The target is a bacterial Pleckstrin homology domain-containing protein from Paenibacillus.

Target sequence, possibly one domain of the protein: MADKFQFNVKVNPAVAMALIKDGMGTGAELLHEELNNVGEGRMIGTLVYERYFLRSGNQAAMVIIADNLQGVCNIRLISAGSSNSMIFKVDWGAGRSFASSVAKILSEYTIE

Starting nanobody, numbered sequentially rather than by an antibody scheme: EVQLVESGGGLVQAGGSLRLSCVASGITIKNRVMAWYRQPPGNERDWVATISARHTYLADSVKGRFTVSRDNAKNTLYLQMNSLEPEDTATYYCWDARLSIWGQGTLVTVSS

In silico complex, binder last:
Amino acid sequence: MADKFQFNVKVNPAVAMALIKDGMGTGAELLHEELNNVGEGRMIGTLVYERYFLRSGNQAAMVIIADNLQGVCNIRLISAGSSNSMIFKVDWGAGRSFASSVAKILSEYTIE
Amino acid sequence: EVQLVESGGGLVQAGGSLRLSCVASGITIKNRVMAWYRQPPGNERDWVATISARHTYLADSVKGRFTVSRDNAKNTLYLQMNSLEPEDTATYYCWDARLSIWGQGTLVTVSS
Repeated sequence: MADKFQFNVKVNPAVAMALIKDGMGTGAELLHEELNNVGEGRMIGTLVYERYFLRSGNQAAMVIIADNLQGVCNIRLISAGSSNSMIFKVDWGAGRSFASSVAKILSEYTIE
Repeated sequence: EVQLVESGGGLVQAGGSLRLSCVASGITIKNRVMAWYRQPPGNERDWVATISARHTYLADSVKGRFTVSRDNAKNTLYLQMNSLEPEDTATYYCWDARLSIWGQGTLVTVSS
């Protein structure tokens, strides 16, 4: 079962993806990026990051989906694999989980 | 005081080219996430292009015709617009993501 976290932001998906990529820097392995414009200002963007864990030999895909298909830009953070809590437990640098790192990058744009 | 000032708009025939400039003061634009938006007459403001520290994104409607870039020495963001169409007629705005500030806009009119 995938571990999932989501929130809304006041910028469009293209801007959100740019902010995430800049904030994640070169320390995270970006495996895939995709932005699809479906008309009327509606977009869906996908970023896939990888983390490899040398001690366990595990790897996980960390998927970010940004879309404004229903109006507001929704950010969904999904870990893929058997480790349901990897988003919140794995250190992505500076003592932060994947989810907290992305949330911090977008914190100025988050809608409560 | 932070300001973004757009220039370079004007009247151009279909198929023509323009380069828009956005000069920033009060901030250093290097590595910042910035964007171009446009507002066609009587319509909502539409996203055109985003530039980040390492990437650019373009709306599908302008891919292959427009390019976004910046000159850090001049603290200026550019939008190069080629193969212009009447549908590109709009007021073009520069935007800074971090501060969520807009320029005053520059009008581009593309005649058929």

All structures and outcomes here are computed by a model, so they are plausible but untested by experiment.

What does A53E, in the binder's CDR2 loop, do to the starting design?

Result: The calculation has no real preference, and the starting design remains the incumbent. Ala53 hydrogen-bonds through its backbone to the target's Asp22, whereas Glu53 only grazes that residue. Other contacts come and go, including a new salt bridge from binder Arg98 to target Glu108, so gains may offset losses.

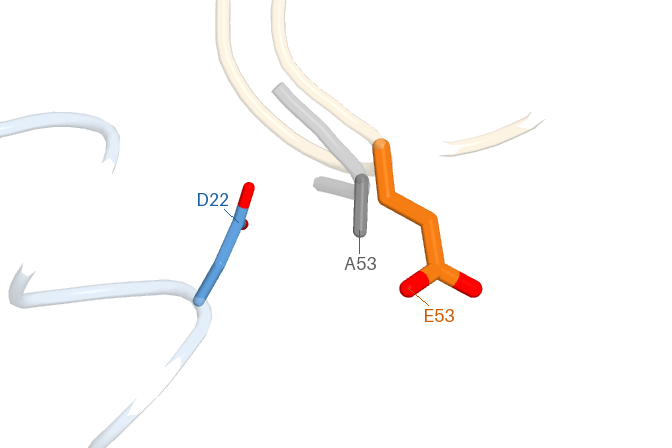
A53E beside target Asp22, with the old side chain gray, the new one orange and the target's residues blue. In every panel, a dashed line is a polar contact in that particular model; the text goes by what most predictions agree on, which may be fewer bonds.

How does the CDR2 pair H55Y/Y57D fare?

Result: Predicted binding is essentially unchanged, and the incumbent stays. Tyr55 rests against target Lys21 and Asp22 but lacks the histidine's hydrogen bond to Lys21. Asp57 gives up the tyrosine's packing against target Met17, Ala18, Lys21 and Leu35. It forms a salt bridge with Lys21, a benefit perhaps cancelled by the like charge of nearby target Glu33.

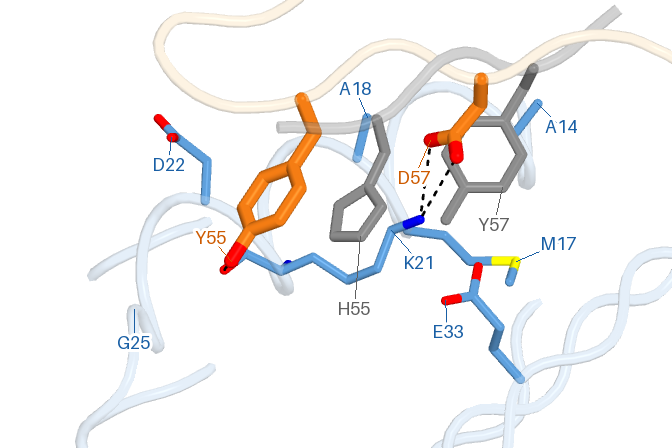
H55Y/Y57D with target residues including Lys21, Asp22 and Glu33.

What happens with S52H/L58Y, also in CDR2?

Result: This design is a better predicted binder and becomes the incumbent. Ser52 touches target Ala18 and hydrogen-bonds to Asp22. His52 keeps a bond to Asp22 and lays its ring against that residue and Lys21, though binder Ala53 and His55 lose their hydrogen bonds to them. Tyr58 brushes target Asn37, where leucine had no steady contact. The contacts point toward the histidine, but this design cannot separate the two substitutions.

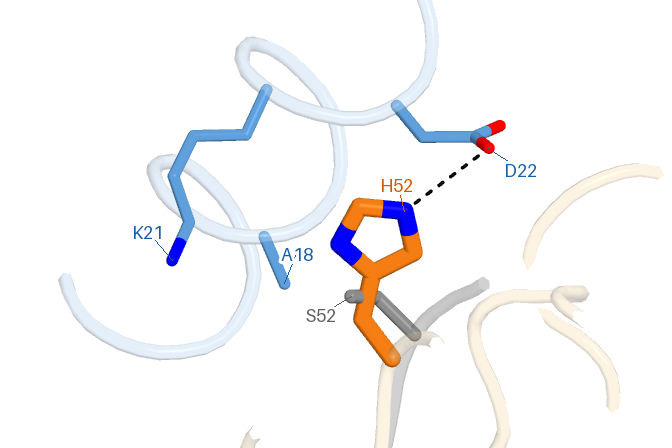
S52H with target Ala18, Lys21 and Asp22.

What is the effect of V33A, in CDR1?

Result: The design is expected to be a much weaker binder, and the model cannot place it reliably. The incumbent's Val33 nestles against Ala18, Leu19 and Asp22 on a target helix. Alanine is shorter by two methyl groups and may leave a gap in this arrangement.

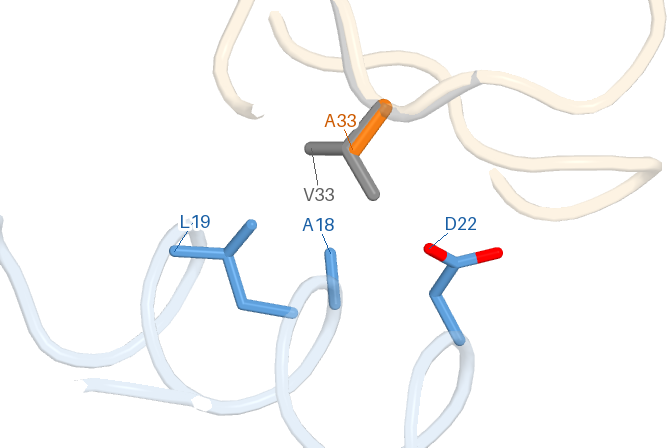
V33A laid onto the earlier design's pose, near target Ala18, Leu19 and Asp22.

How does CDR1 respond to N31G/V33I?

Result: The calculation strongly disfavors the pair and finds no dependable binding position. Asn31 has only a glancing contact with target Asp22, while Val33 sits directly against the helix. Isoleucine might crowd that spot, or glycine might loosen the loop; either could be responsible.

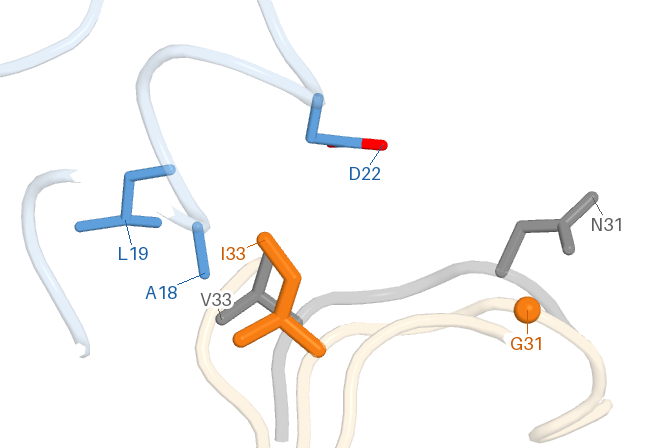
N31G/V33I near target Ala18, Leu19 and Asp22.

What comes of H55W/Y57H in CDR2?

Result: This is a poorer predicted binder, so the incumbent stands. Trp55 leans on target Lys21 more than His55 does. His57 keeps the tyrosine's hydrogen bond to target Glu33 and reaches Leu35, but loses the bond to Lys21 and the contact with Ala14. Binder His52 also parts from Lys21, and framework Trp47 from target Val15. The extra contact at 55 apparently does not cover these losses.

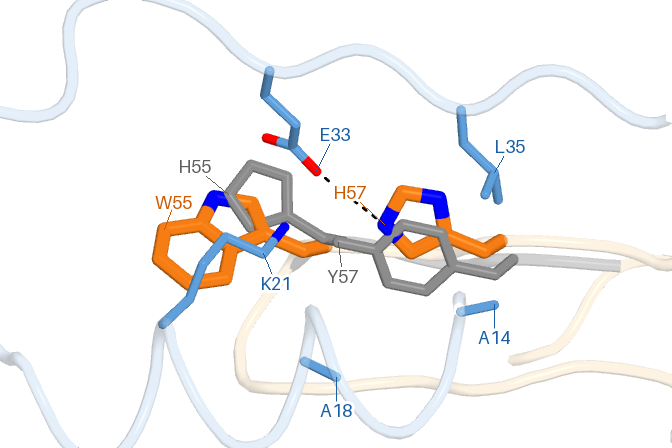
H55W/Y57H with target Ala14, Ala18, Lys21, Glu33 and Leu35.

What does the single CDR2 substitution H55N do?

Result: The calculation favors it, and Asn55 is carried forward in a new incumbent. Asparagine is smaller than histidine and can still donate and accept hydrogen bonds. Both residues merely skim target Lys21, however, so the contacts do not explain the gain.

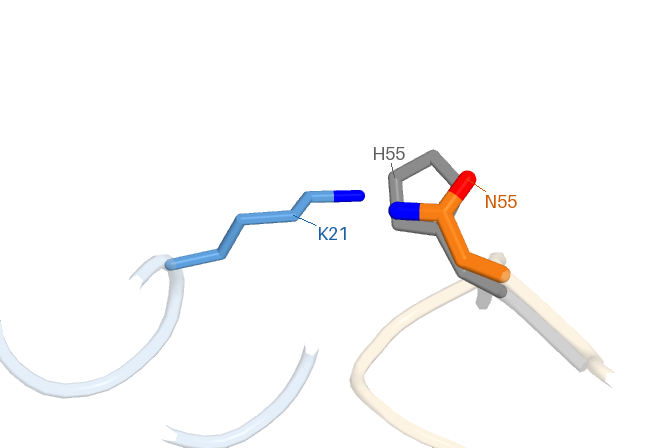
H55N beside target Lys21.

How does H52S/R98F, spanning CDR2 and CDR3, compare?

Result: Far weaker binding is expected, and no trustworthy complex emerges. In the incumbent, both binder residues hold target Asp22, His52 by packing and a hydrogen bond and Arg98 by a salt bridge. Serine removes the ring and phenylalanine the charge, and their separate costs cannot be read from this design.

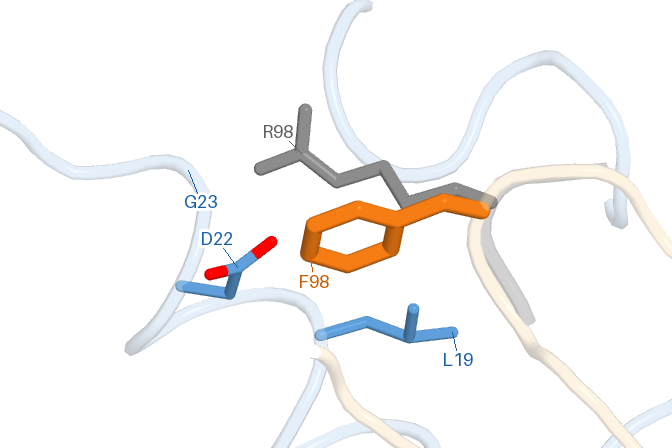
R98F laid onto the earlier design's pose, near target Leu19, Asp22 and Gly23.

What about R98H alone, in CDR3?

Result: The design is expected to be a stronger binder and takes over as incumbent. The salt bridge from Arg98 to target Asp22 gives way to simple packing by His98, so that charge pair appears dispensable. A shorter, less flexible side chain may cost less to hold in place, though the contacts alone do not account for the improvement.

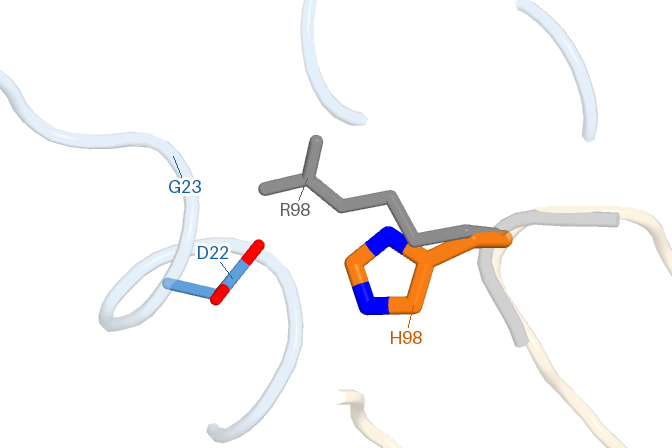
R98H with target Asp22 and Gly23.

With Asn55 and His98 in the binder, what does V33A do?

Result: It is again a much poorer predicted binder, with no reliable placement. Val33 here lies against target Ala18 and Leu19. The substitutions at 55 and 98 evidently do not make up for trimming this hydrophobic side chain.

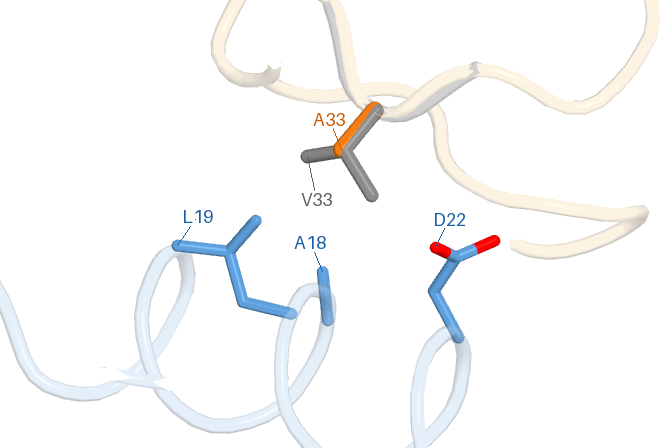
V33A laid onto the earlier design's pose, beside target Ala18, Leu19 and Asp22.

What follows from H52S by itself, restoring the original CDR2 residue?

Result: The calculation heavily disfavors it. His52 packs against target Lys21 and Asp22 and hydrogen-bonds to the latter, while Ser52 only just reaches Ala18. Binder Val33, Ala97 and Ser100 also lose contact with target Ala18, Leu19 and Tyr109, respectively. In this setting the histidine seems to steady the wider interface.

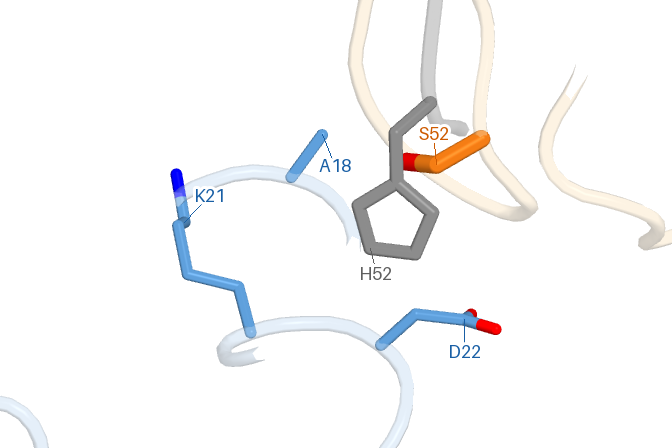
H52S with target Ala18, Lys21 and Asp22.

How does the CDR2 pair H52S/A53K perform?

Result: This design is a far poorer predicted binder, and its position on the target is uncertain. The incumbent's Ala53 has no lasting target contact. Lysine could in principle pair with target Asp22, but it does not offset the loss of His52, already costly on its own.

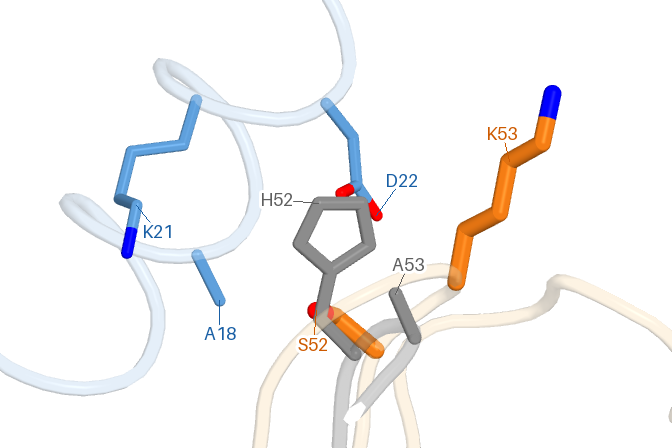
H52S/A53K near target Ala18, Lys21 and Asp22.

What does D96S/A97L do in CDR3?

Result: A much weaker binder is expected, with no convincing docked arrangement. Asp96 scarcely meets target Tyr109, while Ala97 touches Leu19 and makes a backbone hydrogen bond to Tyr109. Leucine may be too bulky there, or losing the aspartate may reshape the loop.

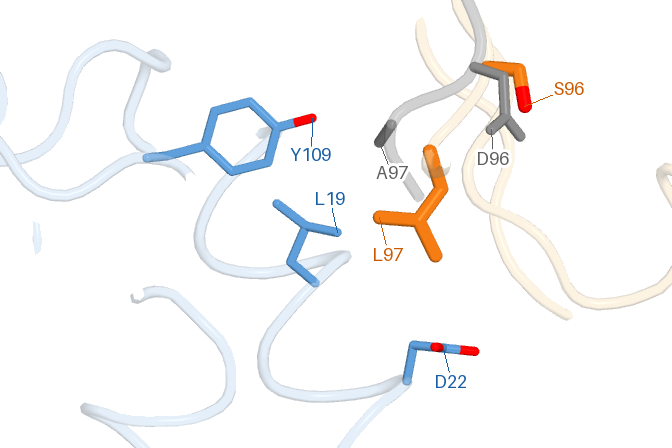
D96S/A97L laid onto the earlier design's pose, near target Leu19, Asp22 and Tyr109.

What is the effect of Y58F in CDR2?

Result: The calculation is indifferent, and the incumbent keeps Tyr58. Both rings make only marginal contact with target Asn37, which suggests that the tyrosine's hydroxyl contributes little.

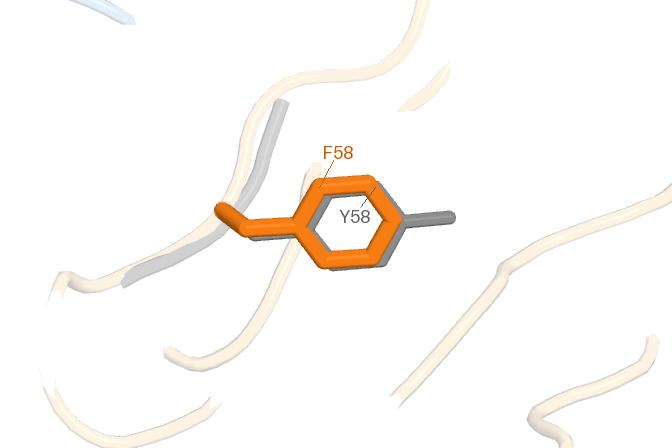
Y58F, with no target residue close enough to be drawn.

How does H52F/S100P, in CDR2 and CDR3, turn out?

Result: It is strongly disfavored by the calculation, which settles on no credible complex. Phenylalanine keeps a ring at 52 but cannot make the histidine's hydrogen bond to target Asp22. Proline restricts the backbone where Ser100 meets target Tyr109. Either change could do the damage.

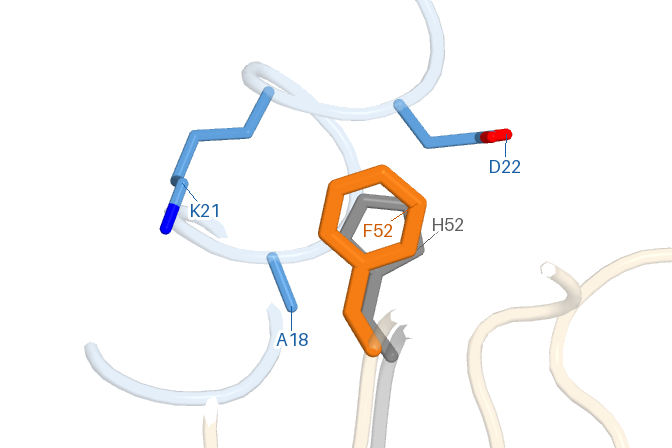
H52F with target Ala18, Lys21 and Asp22.

What happens when V33A and H52S are combined?

Result: The pair gives a better predicted binder and becomes the incumbent, although each substitution alone is strongly disfavored. The nanobody shifts on the target. Ala33 keeps the contact with target Leu19, while Ser52 sits against Ala18 and hydrogen-bonds to Asp22.

Binder Tyr37 gains a hydrogen bond to target Asn12, and binder Thr50 and Trp47 gain packing against target Val15 and Leu35. In exchange, Trp47 leaves Asn12, and binder Trp95 leaves target Val15 and Tyr109. Shrinking both side chains probably lets the helix settle into a different fit, whereas shrinking one only spoils the old fit.

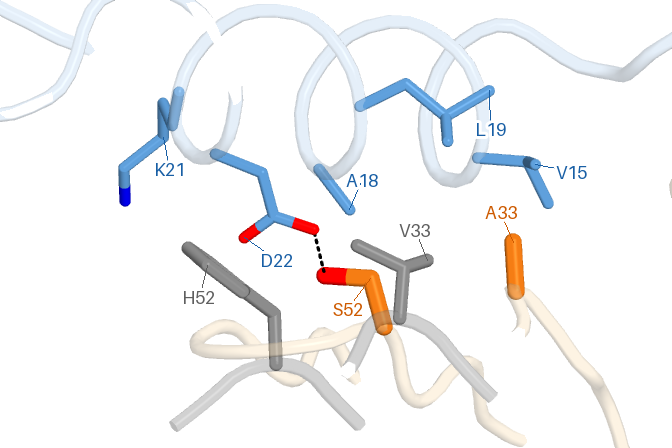
V33A/H52S with target Val15, Ala18, Leu19, Lys21 and Asp22.

What does T50K/A53S do in CDR2?

Result: The design is expected to bind much more weakly and cannot be positioned with confidence. Thr50 lies against target Val15, a hydrophobic spot likely to be unwelcoming to a long, charged lysine. Ala53 bonds to target Asp22 through its backbone, which serine could also do. Lysine is thus the likelier cause, though it is not tested alone.

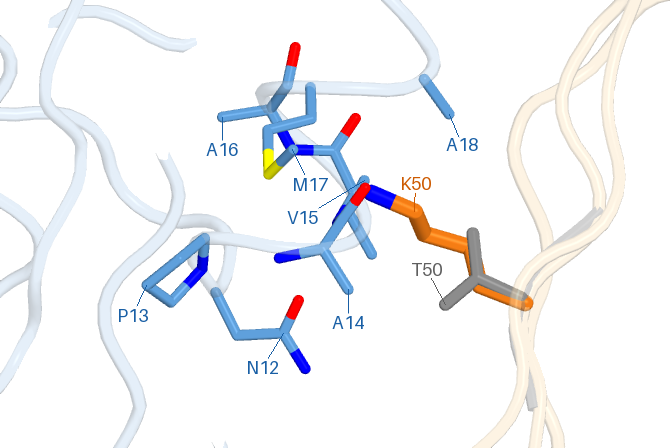
T50K laid onto the earlier design's pose, near target residues Asn12 through Ala18.

How does N55D/Y57V, in the same loop, fare?

Result: It is a far poorer predicted binder, lacking a well-defined complex. The incumbent's Asn55 now touches target Ala18 and hydrogen-bonds to both Lys21 and Asp22; aspartate would put a negative charge beside Asp22. Tyr57 spreads over target Ala14, Met17, Ala18, Lys21 and Leu35 and hydrogen-bonds to Lys21. Valine has neither that reach nor the hydroxyl, so both substitutions may contribute.

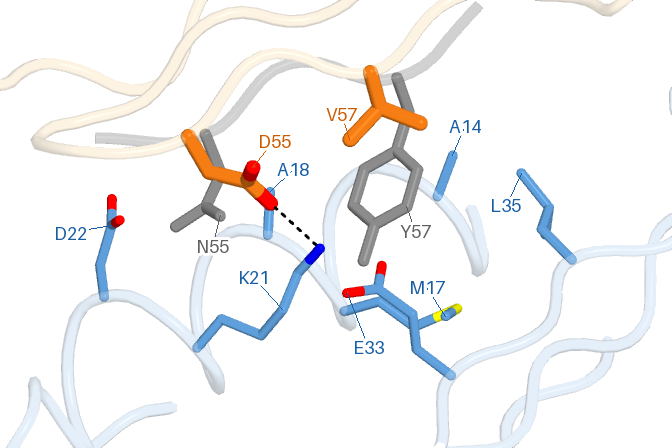
N55D/Y57V with target residues including Met17, Lys21, Asp22 and Leu35.

What is the outcome of T50Y/Y57D in CDR2?

Result: The calculation sharply disfavors this pair and offers no reliable binding mode. Tyrosine may overfill the space where Thr50 meets target Val15, and Asp57 forfeits the broad packing of Tyr57. Since Asp57 is tolerated alongside H55Y in the starting design, the penalty may come from Tyr50 or from the changed surroundings.

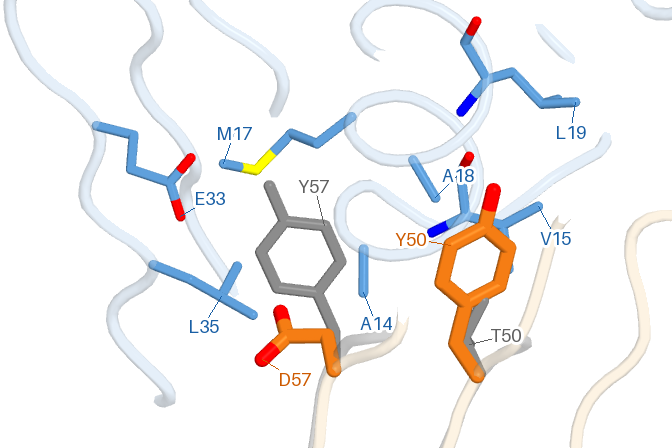
T50Y/Y57D laid onto the earlier design's pose, near target residues including Val15, Met17 and Glu33.

The best design overall is the incumbent formed by V33A/H52S. Position 52 is back to serine, so it differs from the start by V33A/H55N/L58Y/R98H. It is a far better predicted binder than the starting nanobody, and its interface is modelled with confidence.

Final sequence: EVQLVESGGGLVQAGGSLRLSCVASGITIKNRAMAWYRQPPGNERDWVATISARNTYYADSVKGRFTVSRDNAKNTLYLQMNSLEPEDTATYYCWDAHLSIWGQGTLVTVSS

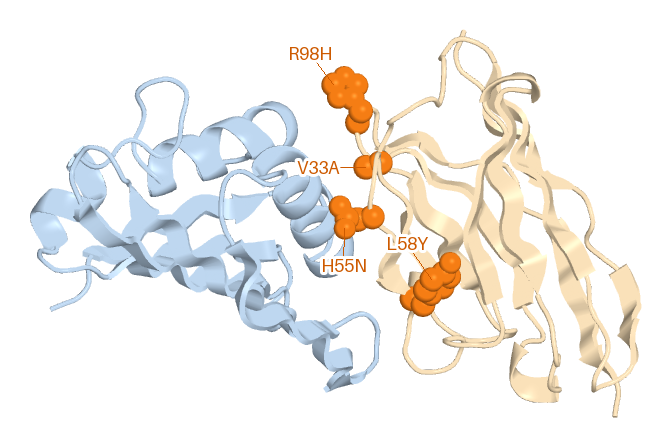
The whole final complex, with the target pale blue, the binder pale orange and side chains that differ from the start as orange spheres.

The predictions favor a binder that fits closely along the target helix bearing Val15, Ala18, Leu19, Lys21 and Asp22. Compact binder residues line it: Thr50 against Val15, Ala33 against Leu19 and Ser52 against Ala18. Binder positions 33 and 52 are best chosen together, with alanine and serine preferred and valine and histidine the runner-up.

At the helix's charged end, the calculation favors neutral hydrogen-bonding groups. Binder Ser52, Asn55 and the backbones of Ala53 and Arg54 engage target Asp22, while Asn55 and Tyr57 engage Lys21. Aromatic residues cover the flanks: binder Tyr57 and Trp47 lie over target Ala14 and Leu35, Trp95 meets Val11, and Tyr37 bonds to Asn12. Histidine is preferred to arginine at binder position 98, where it finally bonds to target Lys10 and Glu108. Binder position 58 takes tyrosine or phenylalanine about equally well.

The predictions argue against shrinking only one of the Val33 and His52 pair. More tentatively, since these changes appear only in combinations, they discourage bulky residues at binder positions 50 and 97, acid at 55, and a small replacement for Tyr57 in the final fit.